Interviewer: The target is a bacterial RNA polymerase sigma-70 factor, from Bacteroidota, possibly a single domain of it. Its sequence is: MELNEIIEGCYENSRKHQEALYNLYAAKMLGVCLTYTKDRDLAQDILHDGFFKVFKKFHQYDTSWSLQGWIRRIIVNTAIDHFRKTNRISPMDFQEAVYLVGSYNNAAEISKTADLSMLINMLPTGARTIFNLYTIEGYKHNEIAKMLSISEGTSKSQLSKAKNVLRELVTKYYER
The binder is a nanobody, and the starting design reads: EVQLVESGGGLVQAGGSLRLSCVASGITLDDFLFAWYRQPPGNERDWVATIIYKAAAYADSVKGRFTVSRDNAKNTLYLQMNSLEPEDTATYYCWDLEADIWGQGTLVTVSS

Computed backbone of the complex, before any changes:
């Protein structure tokens, strides 16, 4: 089934073509969901909720846009909405002592083959979320603050802490 | 003053290769987080890759085709782009995450 046929069918709310679109991108988008939660069952729920929104909003898709990029933005927003409703970032998640203990204890598993993606996944959940939203998804601090129901200052300080922890991890495992 | 200058963009046919450069001044590349972004015509900026020291992460759309590297003697970050596709057409930016400094970008056009 050609991509143009899938797109036209999705404009017409064709279930056959919606299923084809899902099958085309589901594995990549599940990977995106797993960036924000390690619970695979939750990631599947987020994936399906996200694709439901993709189909409901498909009339807004402009063919001059990257289809995968447009879908990804909907999936990321869906994941953050679930995170905000169920696993809010709290001041306790950003305590300095928790960063040091968690990061160092988990680092031993990555010594010989670690890449930056694995180091990012070792960050505490709140800091990892802010780092990914800022550096990968390109959201500004005021947008992150709104998405996570935190202050802009908290978004900035947690990004700074995440960068410092990553620098320490890379120095420990790559420069030694 | 920290300054980033990208170069190496141009017109290339699909399947071809290009190497982009990002020359930094006022900082050393060894200890800082750097990223490559790209902005396709009429679209938002997309993340391409992030690097600190020897560790790198890549967007799924470029993994296996693009490689970030650096030359500390020249204070330069590189993006090697292989197996280029028309969807890779964009202005490519180097970003210093620590300083929040962007380069001016270099245009890559991939023709079919």
């Amino acid at each position: 089934m050609e991509l143009n046929e899938i797109i036209e069918g999705c404009y017409e709310n064709s279930r056959k073509h919606q299923e084809a679109l899902y099958n085309l991108y589901a594995a990549k988008m599940l990977g995106v969901c797993l960036t924000y939660t390690k619970d695979r069952d939750l990631a599947q729920d987020i994936l399906h909720d996200g694709f439901f929104k993709v189909f409901k909003k498909f009339h807004q898709y402009d063919t001059s846009w990257s289809l995968q990029g447009w879908i990804r933005r909907i999936i990321v927003n869906t994941a953050i909405d679930h995170f905000r409703k169920t696993n809010r970032i709290s001041p306790m998640d950003f305590q300095e002592a928790v960063y040091l203990v968690g990061s160092y204890n988990n680092a031993a598993e990555i010594s010989k083959t670690a890449d930056l993606s694995m180091l990012i996944n070792m960050l505490p959940t709140g800091a990892r979320t802010i780092f990914n939203l800022y550096t990968i998804e390109g959201y500004k601090h005021n947008e992150i603050a709104k998405m996570l129901s935190i202050s802009e200052g908290t978004s900035k300080s947690q990004l700074s802490k995440a960068k410092n922890v990553l620098r320490e991890l890379v120095t420990k495992y790559y420069e030694r | 003053e920290v300054q980033l200058v990208e170069s190496g963009g141009g017109l290339v046919q699909a399947g071809g290769s290009l190497r982009l450069s990002c020359v930094a001044s006022g900082i050393t590349l060894d200890d800082f987080l750097f990223a490559w972004y790209r902005q396709p015509p009429g679209n938002e900026r997309d993340w391409v890759a992030t690097i600190i020291y020897k560790a790198a992460a890549y967007a799924d759309s470029v993994k296996g085709r693009f490689t970030v590297s650096r030359d500390n003697a020249k204070n330069t970050l590189y993006l090697q782009m292989n197996s280029l596709e028309p969807e890779d057409t964009a202005t490519y930016y180097c970003w210093d995450l620590e300083a929040d400094i962007w380069g001016q970008g270099t245009l890559v056009t991939v023709s079919s």
Where do the two meet?

Designer: Sigma factors guide RNA polymerase to promoters. The site here is mostly helical, with greasy target residues (I110, L116, L119, V170) beside tyrosines (Y134, Y173, Y174) and positive charges (R73, K163, R167). In the starting design, CDR2 covers L116, V170 and Y174. In CDR3, W95 lies against Y134 and T135, and E98 forms a salt bridge with R167. L33 in CDR1 touches K163, while framework residues Y37 and W47 reach T135 and I136. Numbers simply count along each chain, not by an antibody scheme. Every structure and every outcome we discuss is computed, not measured, and may be mistaken.

Interviewer: Start with Y53→F. What does the tyrosine do?

Designer: Y53, in CDR2, touches V170, Y174 and E175 on the target. The variant comes out level with the incumbent in the prediction, so the incumbent stays. F53 keeps V170 and E175 and exchanges Y174 for R167. The ring seems to matter more here than its hydroxyl, which made no hydrogen bond in the model.

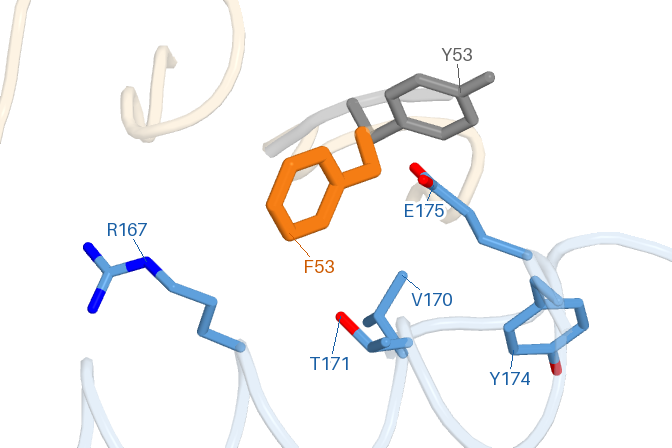
Y53→F beside target residues R167, V170, T171, Y174 and E175, with the old side chain gray, the new one orange and the target blue. Each close-up shows one of several predicted models, with close polar atoms joined by dashes; the discussion ignores those that don't recur across predictions.

Interviewer: Now CDR3, with L97→F.

Designer: L97 rests on T135. Putting phenylalanine there makes no real difference by the score, and the incumbent is kept. F97 leaves T135 for Y134, L159 and K163, and nearby F32 reaches K163 while L33 lets go of it. Contacts gained and lost may roughly cancel.

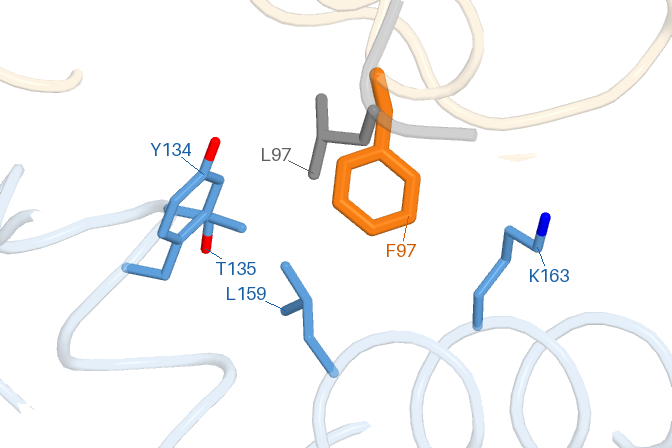
L97→F near target residues Y134, T135, L159 and K163.

Interviewer: The next variant carries three replacements, Y53→W/L97→E/E98→W. What is at stake?

Designer: Y53 and L97 have the contacts already described, and E98 holds both K163 and R167, the latter through a salt bridge. The variant underperforms the incumbent in silico and is dropped. E97 gains a salt bridge with K163, but W98 has no steady contact, so the one with R167 is gone. W53 keeps V170 and turns to R176. Losing the charge pairing at R167 is a plausible cause, though the three changes can't be separated.

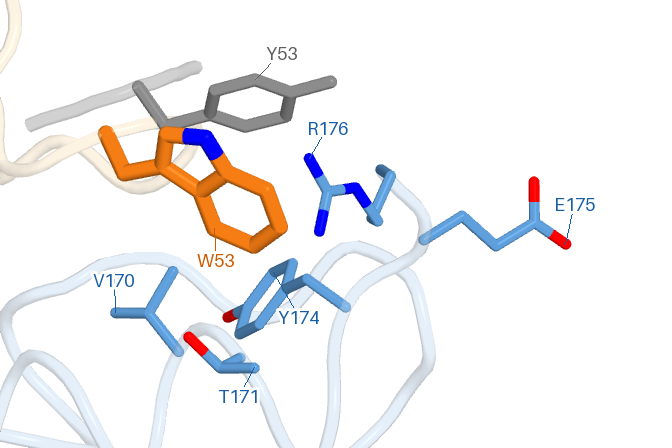
Y53→W near target residues V170, T171, Y174, E175 and R176.

Interviewer: And A57→K, back in CDR2?

Designer: A57 is a small residue sitting on L116 and S117. With lysine in its place, affinity is expected to fall, and the incumbent stands. K57 still touches L116, but the whole pose shifts, and contacts from L33, A56 and L97 disappear. A long, charged side chain probably suits this tight, greasy spot poorly.

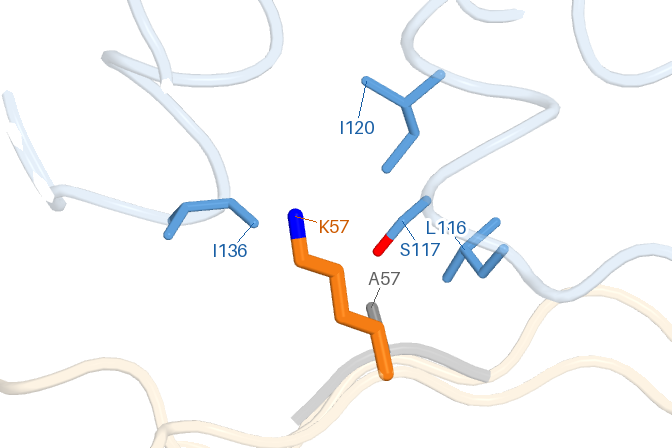
A57→K near target residues L116, S117, I120 and I136.

Interviewer: Take I52→D next.

Designer: I52 lies in the middle of CDR2, against L116, V170 and the side of R167. The replacement is far inferior by the score, so the incumbent remains. The model no longer finds a placement it trusts, which leaves no new contacts to read. The likely reason is that a negative charge is costly to bury against L116 and V170, even with R167 close by.

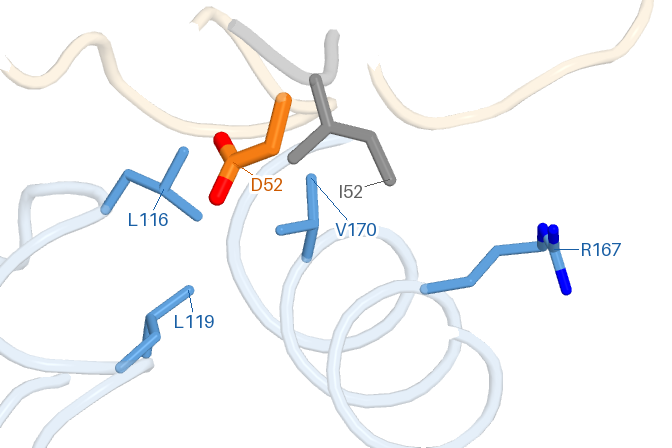
I52→D, laid onto the earlier design's pose, near target residues L116, L119, R167 and V170.

Interviewer: Position 57 returns, this time as A57→F.

Designer: The same alanine, on L116 and S117, gives way to a large ring. A heavy predicted loss follows, and the incumbent is unchanged. Again the model offers no reliable pose. Phenylalanine is greasy enough for L116, so size is the likelier problem.

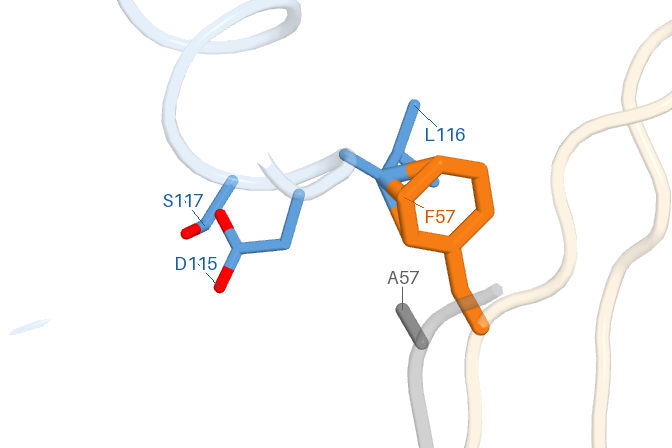
A57→F near target residues D115, L116 and S117.

Interviewer: What about D30→N/A56→F/A57→Q together?

Designer: D30, in CDR1, has no steady contact with the target. A56 pairs backbone to backbone with L116, and A57 sits on L116 and S117. The variant neither gains nor loses noticeably in the prediction, and the incumbent carries on. F56 moves its backbone pairing to A114 and touches that residue too, while Q57 keeps L116 and hydrogen-bonds to S117. A neutral polar side chain at 57 may be easier to fit than a charged or bulky one, although its companions could be masking a cost.

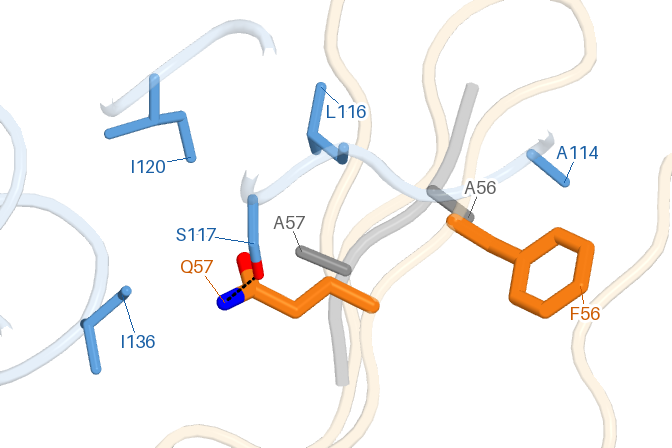
A56→F and A57→Q near target residues A114, L116, S117, I120 and I136.

Interviewer: L33→I is a modest change of shape. What does it touch?

Designer: L33 touches K163 on the target. Isoleucine there is a match for the incumbent by the score, and the incumbent is retained. I33 keeps the K163 contact, while in the framework N43 hydrogen-bonds to the backbone of S66 and E44 forms a salt bridge with R73. The two side chains are alike in size and greasiness, which fits the even result.

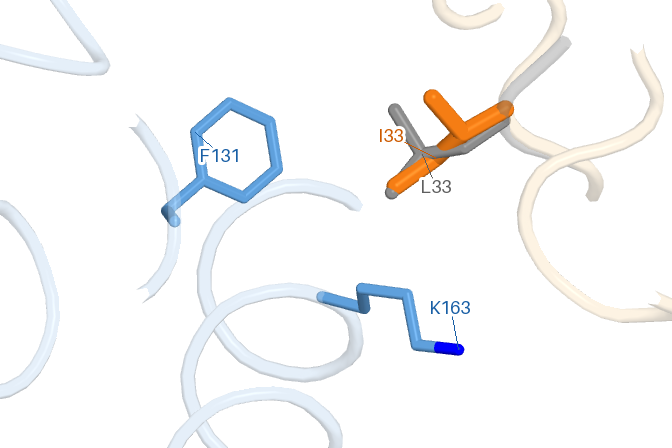
L33→I near target residues F131 and K163.

Interviewer: And D30→E?

Designer: D30 touches nothing steadily. Lengthening it leaves the prediction essentially where it was, and the incumbent holds. E30 finds no steady contact either, and the only recorded change is that A55 loses Y174. A residue facing away from the target has little to offer or to spoil.

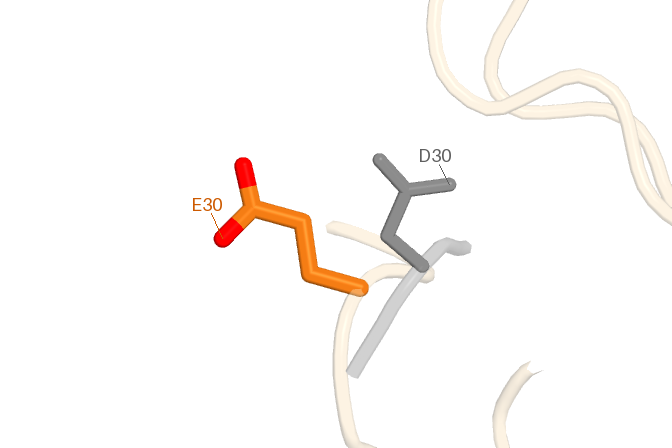
D30→E, with no target residue close enough to be drawn.

Interviewer: Next comes L33→W/I51→Y/E98→W.

Designer: L33 sits on K163, I51 has no steady target contact, and E98 bridges to R167. The variant falls far behind the incumbent in the prediction and goes no further. None of the three new residues is placed with confidence. Two tryptophans and a tyrosine add much bulk, and the R167 salt bridge is removed as well. Either could be responsible, and nothing here tells them apart.

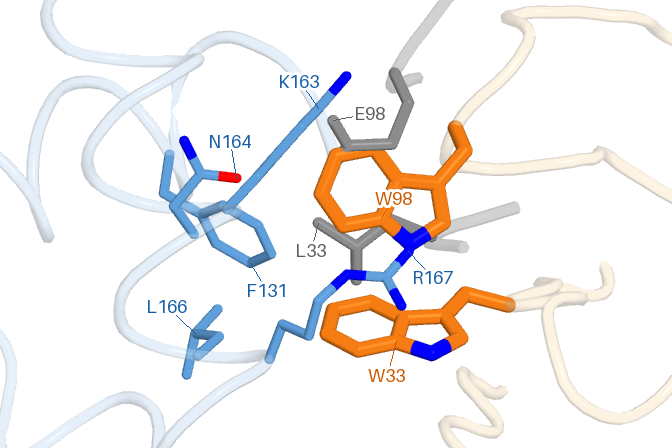
L33→W and E98→W near target residues F131, K163, N164, L166 and R167.

Interviewer: I52→P keeps position 52 greasy. How does it do?

Designer: I52 covers L116, R167 and V170, as before. Proline is expected to reduce affinity severely, so the incumbent stays. The model gives no dependable pose. Proline is smaller than isoleucine and stiffens the backbone, and either property could upset the loop.

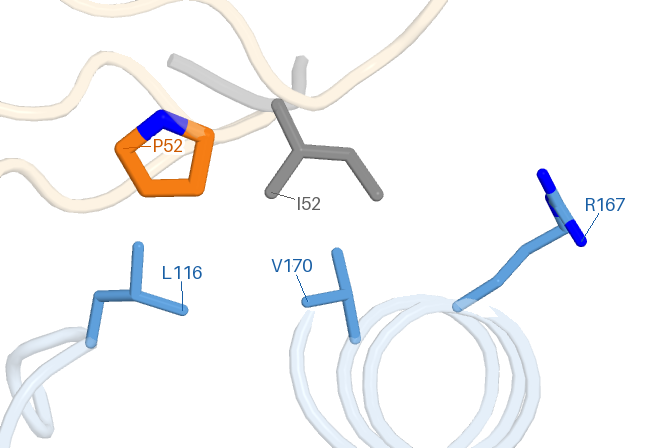
I52→P near target residues L116, R167 and V170.

Interviewer: Now E98→Y, on its own.

Designer: E98 touches K163 and makes the salt bridge with R167. Replacing it with tyrosine gives a clear predicted loss, and the incumbent is kept. Y98 still meets K163 but not R167, and a new salt bridge between E44 and R73 doesn't make up for it. Tyrosine has no negative charge to offer the arginine, which is the probable reason.

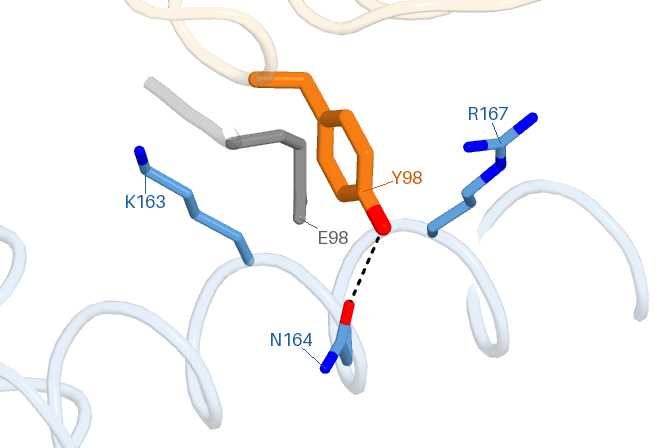
E98→Y near target residues K163, N164 and R167.

Interviewer: Consider I51→F/I52→T/A57→G.

Designer: I51 makes no steady contact, I52 covers L116, R167 and V170, and A57 sits on L116 and S117. The score separates this variant from the incumbent hardly at all, and the incumbent remains. That is surprising, because F51, T52 and G57 all make only marginal contacts. A55 and A56 do pick up A114, but the contacts don't really explain why so little is lost.

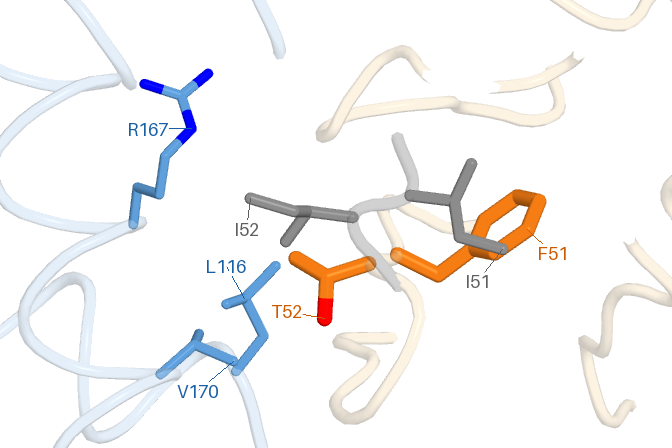
I51→F and I52→T near target residues L116, R167 and V170.

Interviewer: A55→F puts a large ring in CDR2. What was the alanine doing?

Designer: A55 touches L116 and Y174. The replacement comes out ahead in the prediction and becomes the new incumbent. F55 reaches I110, A114, L116, L119, V170 and Y174, and K54 and A56 now engage A114. A greasy ring among greasy target residues is the natural explanation, and as the only change it earns the credit.

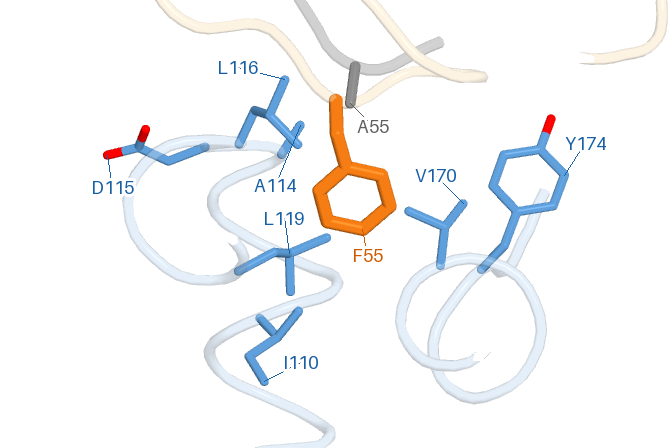
A55→F near target residues I110, A114, D115, L116, L119, V170 and Y174.

Interviewer: From that incumbent, take K54→S/F55→Y/E98→F.

Designer: K54 hydrogen-bonds to S111, both side chain and backbone, and touches A114 and Y174. F55 fills the greasy pocket, and E98 now only grazes K163. The variant is far inferior by the score, so the F55 design remains the incumbent. The pose shifts, S54 has no steady contact, and Y55 keeps only Y174 while meeting K112. F98 rests on R167. Tyrosine's hydroxyl may sit badly among greasy residues, but the loss of K54 could matter just as much.

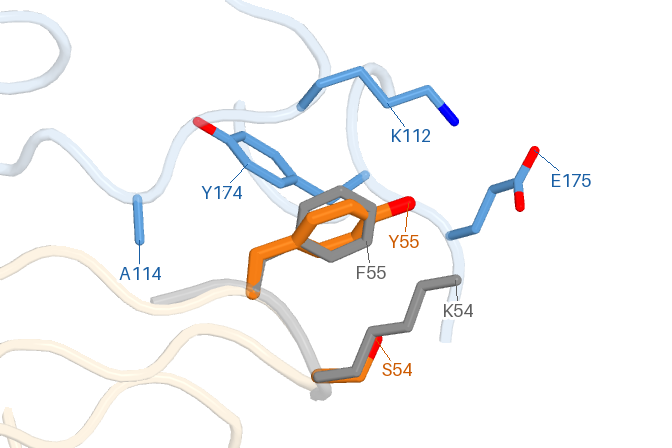
K54→S and F55→Y near target residues K112, A114, Y174 and E175, with the old binder laid onto the new pose.

Interviewer: And Y53→Q/A57→S/A99→N?

Designer: In this incumbent, Y53 touches V170 and Y174, A57 touches L116, and A99 has no steady contact. The variant is superior by the score and takes over as the incumbent. Q53 keeps V170, S57 keeps L116, and N99 still touches nothing. I52 gains R167, while F32 loses both K163 and R167. These contacts don't explain the gain, and it can't be assigned to any one replacement.

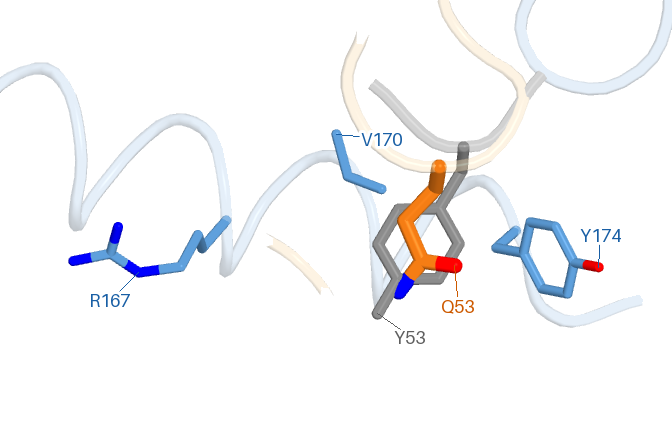
Y53→Q near target residues R167, V170 and Y174.

Interviewer: Next, F55→W/L97→F/D100→N.

Designer: F55 sits among I110, A114, L116, L119, V170 and Y173. L97 touches Y134, T135 and K163 and hydrogen-bonds to K163 through its own backbone, while D100 only brushes Y134. A large drop in affinity is expected, and the incumbent stays. W55 loses I110 and V170, F97 lacks the backbone hydrogen bond, and K54 loses its bond to the S111 side chain. Tryptophan may simply be too big for the pocket, though the other replacements leave that unproven.

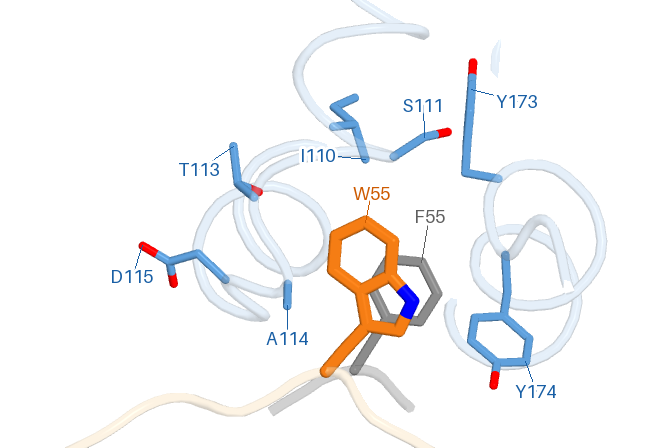
F55→W near target residues I110, S111, T113, A114, D115, Y173 and Y174.

Interviewer: What happens with E98→Q?

Designer: E98 holds R167 by a salt bridge. Glutamine performs on a par with the incumbent in silico, and the incumbent is kept. Q98 hydrogen-bonds to R167 instead, while N43 loses S66. A polar partner for the arginine may be enough, even without the charge.

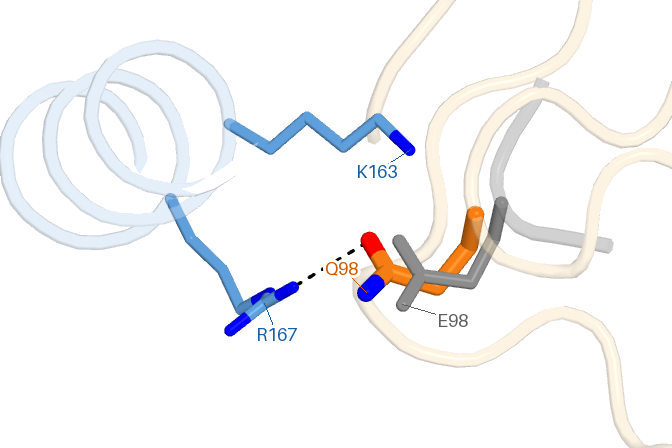
E98→Q near target residues K163 and R167.

Interviewer: Which design stands at the end?

Designer: The one carrying Y53→Q, A55→F, A57→S and A99→N. It is far superior to the starting design by the score, though its modelled interface earns only moderate confidence. Its sequence is: EVQLVESGGGLVQAGGSLRLSCVASGITLDDFLFAWYRQPPGNERDWVATIIQKFASYADSVKGRFTVSRDNAKNTLYLQMNSLEPEDTATYYCWDLENDIWGQGTLVTVSS

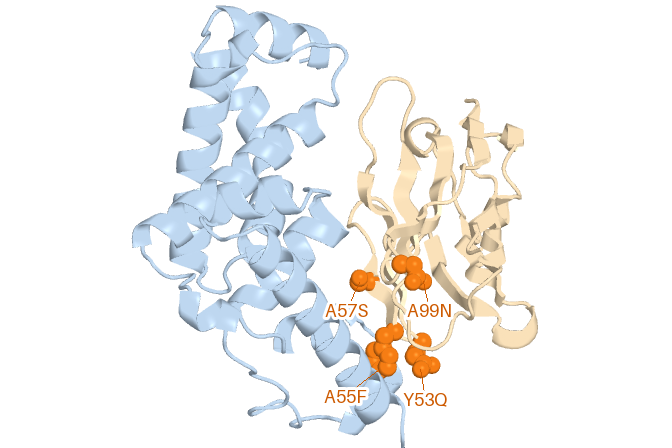
The whole final complex, target pale blue and binder pale orange, with the side chains that differ from the start as orange spheres.

Interviewer: So what does this target want from a binder?

Designer: The predictions favor a greasy CDR2 centered on L116 and V170. Position 55 wants phenylalanine, which helped on its own; tyrosine and tryptophan appeared there only in variants that fared far worse, so the case against them is suggestive. Position 52 suits isoleucine. Aspartate and proline each failed badly alone, while threonine was tolerated in company.

Position 57 should stay small or neutral. Lysine and phenylalanine each hurt alone, whereas glycine, serine and glutamine appeared in variants that held level or improved. Position 53 is forgiving, since phenylalanine matched tyrosine and glutamine arrived with a gain. K54 is worth keeping for its bonds to S111, though it was never tested by itself.

In CDR3, position 98 needs a polar partner for R167. Glutamate and glutamine serve equally, and tyrosine alone does worse. Position 97 accepts leucine or phenylalanine. In CDR1, leucine or isoleucine suits position 33 beside K163, and position 30 matters little. Y37, W47, T50 and W95 also touch the target but were never varied, so their importance is only inferred.

The things to avoid are a charge or a rigid proline at 52, bulk or positive charge at 57, and giving up the polar link to R167.